# Designing a minibinder for ribose 5-phosphate isomerase B

The target is bacterial ribose 5-phosphate isomerase B/allose 6-phosphate isomerase.

Target sequence: MKKIAFGCDHVGFILKEEILTHLAQRGIEVLDKGTWSGERTDYPRYASAVAQAVVAGEADGGILICGTGVGISITANKFAGIRAVVCSEPYSAQLSRQHNDTNVLAFGSRVVGLELAKMIVDAWLDAKFEGGRHLARVEAIKAIEMRDD

Starting binder: QYPYFPAETRQALALPLYAILAEGSRRKTGPGALTRRERREALRLIAVLDAQDRRDYRRRHGHQ

A model of the two together, with the target as the first chain:
């Protein structure tokens, strides 16, 4: 991935600067969708901004942070074409890319510390979709989210 | 053509726009589907809100 859309609420904001620095050190271009301060805000806006950027092809994937990662990931998954995953350790982050072609990674600033968050991000970024038998399942997810006719 | 919106107003404006875009992403036709024009207008207003967020950020953290 070369370009990542980033979003967080005020709770995830405590990790924002360090995660953006880490992404920049990896040579990744960041589309920063907010939030922009520690002032109270609501995660659905930032989840939606990242999801829209990924769906539109403005970013290759997204990273979302809130208190647990759960609500921000649920919101992103309301957009067709998004496969968002909440990870609190690097193994599921790696496999989510390899097996499920996840395009949005989420985690919680109340759940993981900075160094674990960097490991989760790296595992997700370094992994690639394996295709093969996994492709049919990903296509089934896409079929569920769309209505035709 | 859009005025400056205070930060809490930008939040209140953005959520309905994203709800419309999310519904439109799940529909090709029928109720909830978006025309090309409708999608363009939603994205245009979102871009204005994002630009105002970035302007406020620069004012707190930078000098021209």
């Amino acid at each position: 991935m070369k370009k990542i859309a980033f979003g967080c609420d005020h709770v995830g904001f405590i990790l924002k600067e360090e995660i953006l620095t880490h992404l920049a050190q990896r040579g990744i271009e960041v589309l920063d969708k907010g939030t922009w301060s520690g002032e109270r805000t609501d995660y659905p806006r930032y989840a939606s901004a990242v999801a829209q950027a990924v769906v539109a092809g403005e970013a290759d994937g997204g990273i979302l942070i809130c208190g647990t990662g759960v609500g921000i990931s649920i919101t992103a998954n309301k957009f067709a074409g998004i496969r968002a995953v909440v990870c609190s350790e690097p193994y599921s982050a790696q496999l989510s890319r390899q097996h499920n072609d996840t395009n949005v990674l989420a985690f919680g600033s109340r759940v993981v510390g900075l160094e674990l968050a960097k490991m989760i991000v790296d595992a997700w970024l370094d992994a690639k979709f394996e295709g093969g038998r996994h492709l049919a399942r990903v296509e089934a997810i896409k079929a569920i989210e769309m209505r035709d006719d | 053509q859009y005025p400056y919106f205070p930060a809490e107003t930008r939040q209140a404006l953005a959520l309905p726009l994203y709800a419309i875009l999310a519904e439109g992403s799940r529909r090709k036709t029928g109720p909830g589907a978006l025309t090309r024009r409708e999608r363009r207008e939603a994205l245009r207003l979102i871009a204005v809100l994002d630009a105002q967020d970035r302007r406020d950020y620069r004012r707190r953290h930078g000098h021209q």

Nothing here is measured: all structures and effects on binding are computed.

## Helix 1 and the connecting loop

Problem: How does L21H+A22Q+K28Q compare with the starting binder?

Solution: It ranks far worse. Originally, binder L21 rests on target Q52, A22 on target F79, and K28 on target M146. The variant has no reliable pose, so its contacts are unknown. Polar replacements may suit these packing sites poorly.

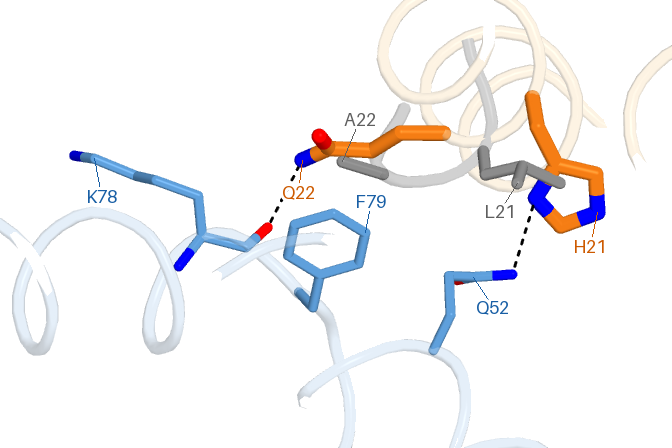
A22Q and L21H near target Q52, K78 and F79, with old side chains gray, new ones orange and target residues blue. Each close-up shows one of several predicted models, with close polar atoms joined by dashes; only those that persist from model to model count as bonds in the text.

Problem: What does A14S+Y18K+D53Y do?

Solution: It is predicted to impair binding greatly, leaving no dependable pose. In the starting design, binder Y18 covers target S48, A49, Q52 and F79, A14 touches target R45, and D53 pairs with that arginine. Losing either the broad ring or the complementary charge could be costly.

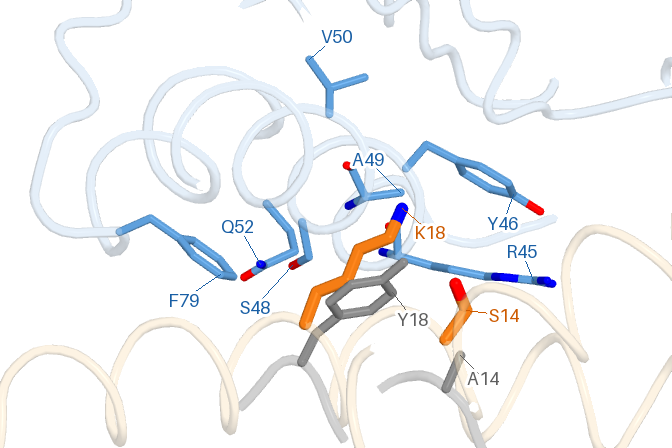
Y18K and A14S, overlaid on the earlier pose, near target R45, S48, A49, Q52 and F79.

## The W36 and Q52 surfaces of the target

Problem: How does P6S+T29K+R54K fare?

Solution: It ranks better and becomes the current lead. Binder K54 lies against target W36 as the arginine did, and binder D50 now joins it. K29 grazes target D148 as well as D149, perhaps benefiting from their negative charge. Position 6 makes no lasting contact.

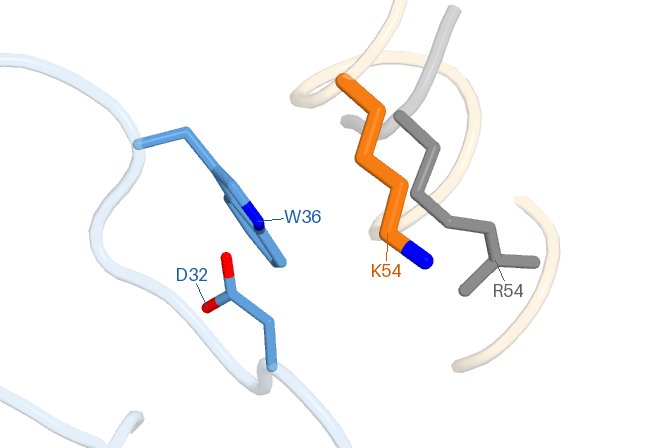
R54K near target D32 and W36.

Problem: What follows from L15I+S25Y+I46L?

Solution: A predicted gain follows, and all three substitutions are kept. Binder position 25 trades a hydrogen bond to the target's A80 backbone for one to Q52, and its ring covers target Q52 and V55. That added surface is the likeliest cause, since I15 still meets target P44 and R45, and position 46 stays off the interface.

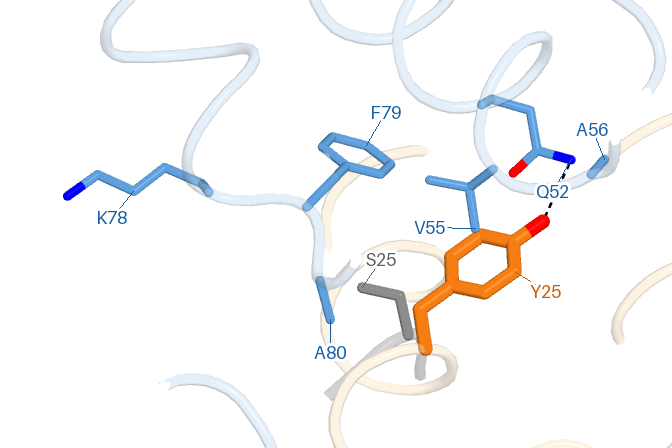
S25Y near target Q52, V55, F79 and A80.

Problem: Where does R10K+A22L+R27A rank?

Solution: It ranks far worse, with no trustworthy pose. In the current lead, binder R10 only brushes target R45, A22 sits against target F79, and R27 is near the like-charged target R147. Any relief of that repulsion is insufficient, and leucine may be too bulky at 22.

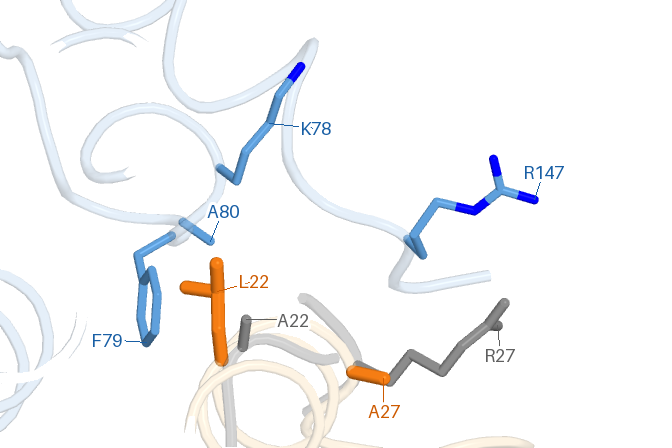
A22L and R27A, overlaid on the earlier pose, near target K78, F79, A80 and R147.

## Along both binder helices

Problem: What is the effect of P16S+A42I+G62H?

Solution: It is predicted to strengthen binding and becomes the current lead. None of these positions steadily touches the target, before or after, so contacts do not explain the gain. Removing proline and glycine from helices may stabilize the binder.

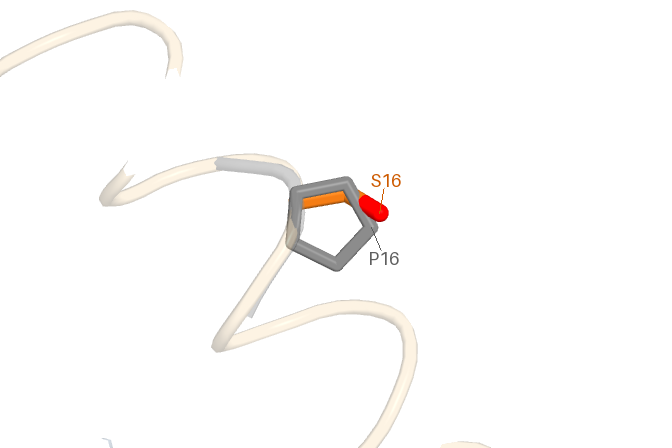
P16S, with no target residue close enough to draw.

Problem: How does A14V+R27Y+L43K compare?

Solution: It is far inferior by the score and cannot be placed reliably. Binder R27, although near target R147, forms a salt bridge with target D149 in the current lead, which tyrosine cannot replace. Valine may also crowd target R45, while lysine puts a charge where binder L43 meets target Q52.

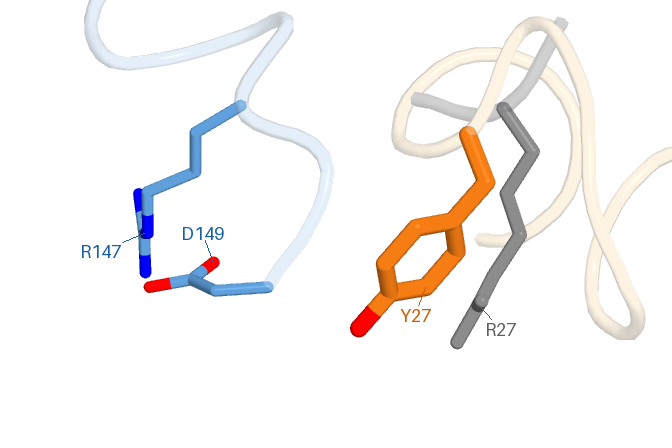
R27Y near target R147 and D149.

Problem: What happens with Y18F+D50E+K54E?

Solution: The predicted loss is large, and the pose is uncertain. Binder position 18 loses its hydroxyl at the patch around target Q52 and F79. The acid that pairs with target R45 grows longer, and position 54 reverses charge beside target W36. Their separate effects are unresolved.

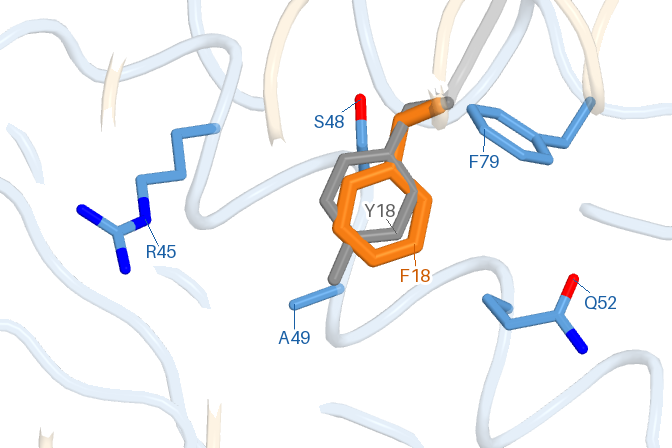
Y18F near target R45, S48, A49, Q52 and F79.

## Binder positions 11 and 25 and the helix 2 face

Problem: How does I15L+Y25Q+K29L fare?

Solution: It ranks far worse. Binder Y25 bonds to target Q52 and covers Q52, V55 and now F79, whereas glutamine retains only V55. Binder Y18, R26 and L43 also lose contacts, suggesting that the ring helps seat its neighbours. L15 keeps the same partners, and L29 gives up a faint touch on target D149.

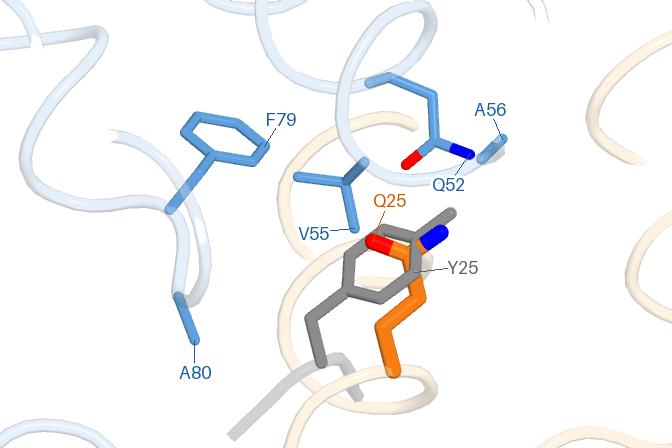
Y25Q near target Q52, V55, F79 and A80.

Problem: What does Q11M+A22P+D50S do?

Solution: It is predicted to weaken binding sharply, with no credible pose. Methionine cannot reproduce binder Q11's hydrogen bonds to target T41 and Y46, nor serine the D50 salt bridge to target R45. Proline may also distort helix 1 where it meets target F79.

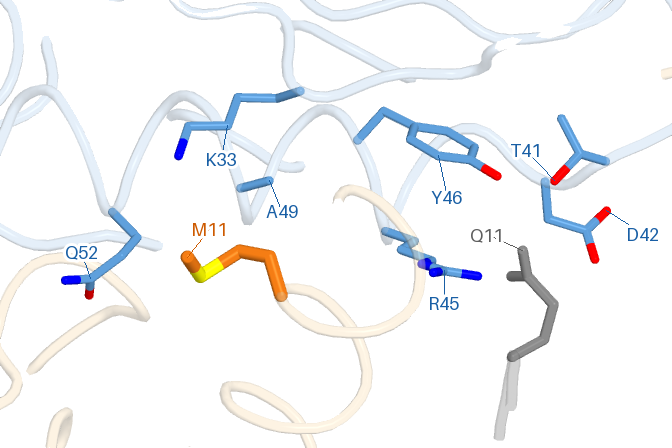
Q11M, overlaid on the earlier pose, near target T41, D42, R45 and Y46.

Problem: Where does Q11M+Y25R+L43I rank?

Solution: It ranks far below the current lead. Binder M11 exchanges hydrogen bonds for packing on target D42 and R45. R25 bonds to the backbone of target V55 and A80 but leaves Q52 and F79, and I43 hardly reaches target Q52. Binder Y18 loses target F79, and R26 loses its bonds to target K78 and R147. The new bonds apparently cannot compensate.

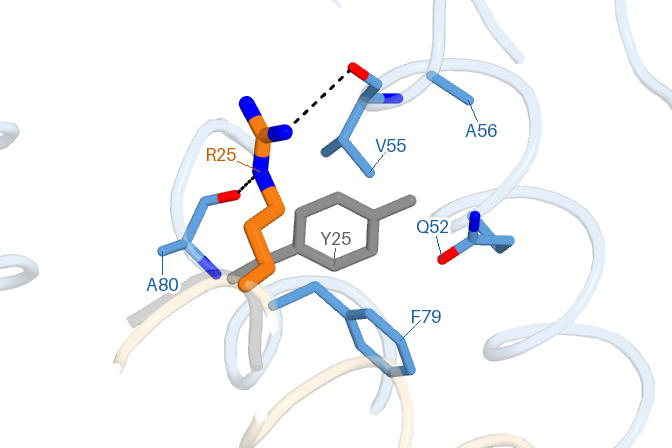
Y25R near target Q52, V55, F79 and A80.

Problem: What follows from K28F+Y57T+H61D?

Solution: A large predicted loss follows, without a dependable pose. In the current lead, binder K28 lies on target M146, Y57 covers target W36 and S37, and H61 skims S37. Threonine may be too short to cover the tryptophan, and aspartate could repel nearby target E39.

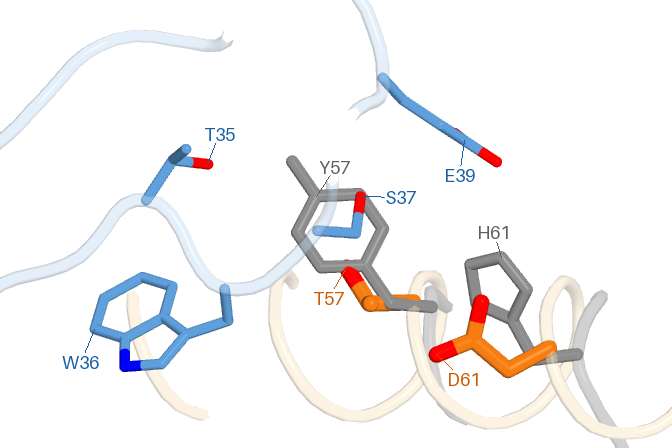
Y57T and H61D, overlaid on the earlier pose, near target W36, S37 and E39.

Problem: How does Q11Y+D50E+Y57L compare?

Solution: It ranks about level, so the current lead stays. Binder Y11 replaces the bonds to target T41 and Y46 with one to the D42 backbone, and lies against target D42 and R45. E50 loses the salt bridge, but both it and L57 still touch target W36, while binder R27 gains packing on target R147. Gains and losses may cancel, and D50E alone seems unlikely to explain the loss with Y18F+D50E+K54E.

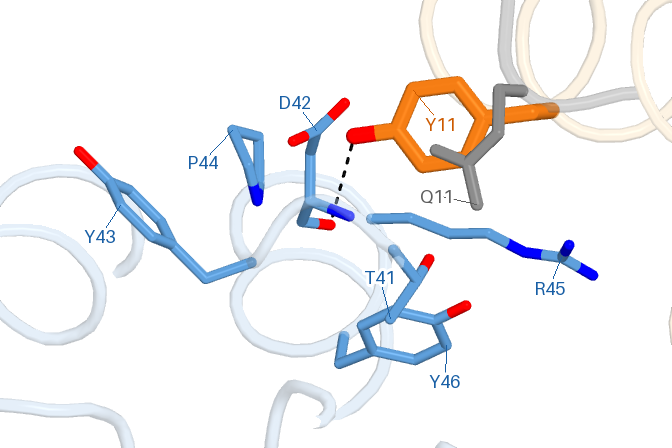
Q11Y near target T41, D42, R45 and Y46.

Problem: What is the effect of Q11E+L43S+K54S?

Solution: It is predicted to impair binding severely, and its pose is unreliable. Serines offer little of the surface that binder L43 and K54 present to target Q52 and W36. Glutamate at 11 may also be repelled by target D42.

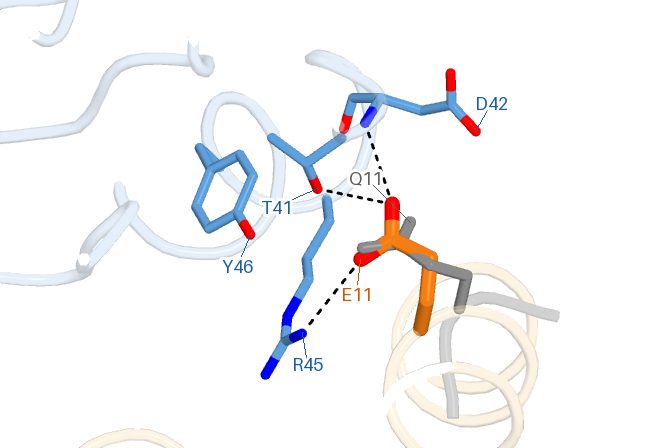
Q11E near target T41, D42, R45 and Y46.

Problem: How does Y25K+L43F+D50S fare?

Solution: It is far inferior by the score, with no convincing placement. The binder gives up both its ring over target Q52, V55 and F79 and an acid facing target R45. Phenylalanine at 43 might additionally crowd target Q52.

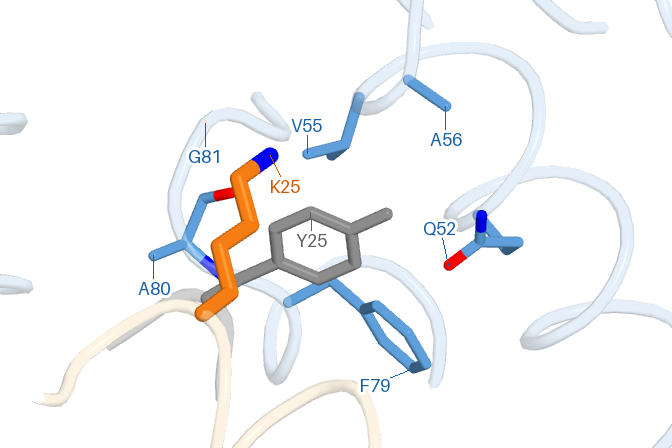
Y25K, overlaid on the earlier pose, near target Q52, V55, F79 and A80.

Problem: What happens with I15L+Y25Q+D50P?

Solution: It ranks far worse and yields no reliable pose. The first two substitutions already accompanied a large loss. Proline further removes the charge that pairs with target R45 and may kink helix 2 beside target W36.

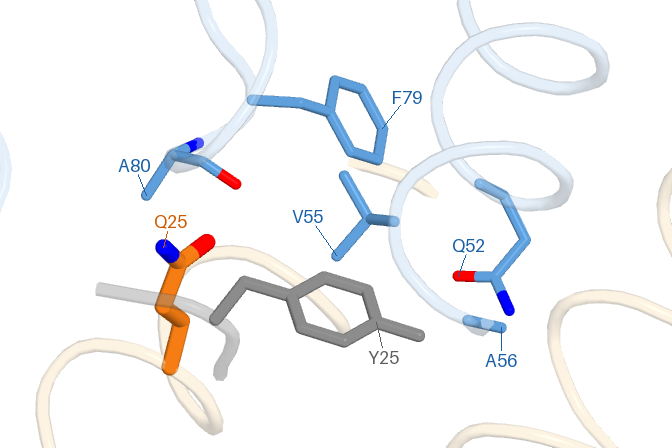
Y25Q near target Q52, V55, F79 and A80.

Problem: What does Q11M+L13I+R44E do?

Solution: Predicted binding is essentially unchanged, and the variant is not kept. Binder M11 again swaps hydrogen bonds for packing on target D42 and R45, while positions 13 and 44 remain off the interface. The earlier losses involving Q11M therefore probably stem from its companion substitutions.

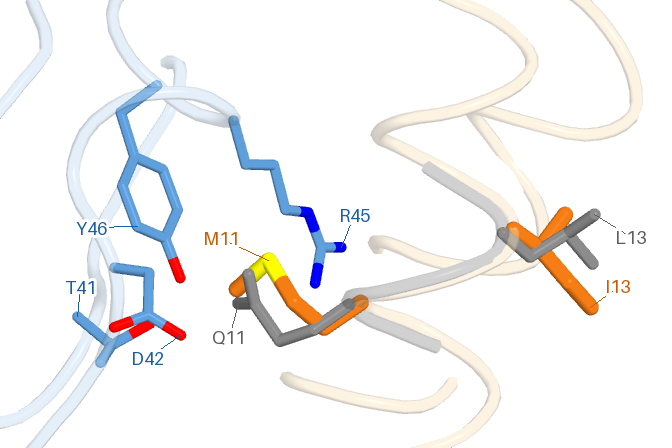
Q11M and L13I, with target T41, D42, R45 and Y46.

## What the target wants

The best design combines P6S+T29K+R54K, L15I+S25Y+I46L and P16S+A42I+G62H. It ranks far better than the start, with a confidently predicted interface.

Final binder: QYPYFSAETRQALAISLYAILAEGYRRKKGPGALTRRERREILRLLAVLDAQDKRDYRRRHHHQ

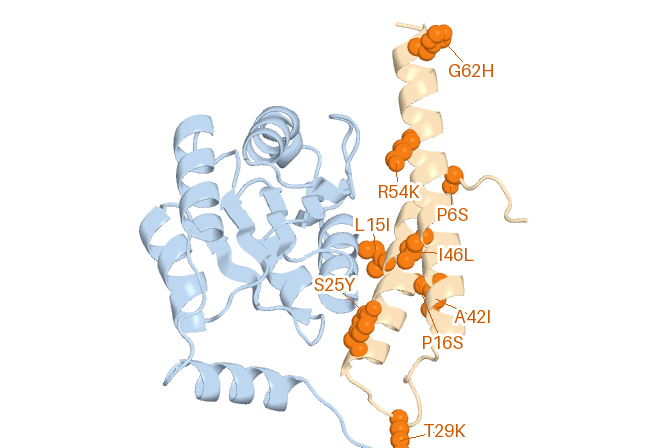
The final complex, with the target pale blue, the binder pale orange and side chains changed from the start as orange spheres.

Because substitutions come in groups, individual preferences are inferences. The predictions favor tyrosines at binder positions 18 and 25, with leucines at 21 and 43, around the target's Q52, V55 and F79 patch. They favor small alanines at binder 14 and 22, and an aliphatic side chain at 15 against target P44 and R45.

On helix 2, they favor acids at 50 and 53 facing target R45, a long basic side chain at 54, and tyrosine or leucine at 57 over target W36. Binder R26 bonds to the target's backbone, K28 rests on target M146, and R27 and R60 pair with target D149 and E39. Binder position 11 appears to accept glutamine, methionine or tyrosine.

The predictions disfavor variants that replace Y25 with a flexible polar side chain, enlarge A22, strip the acid from position 50, or introduce proline into either helix.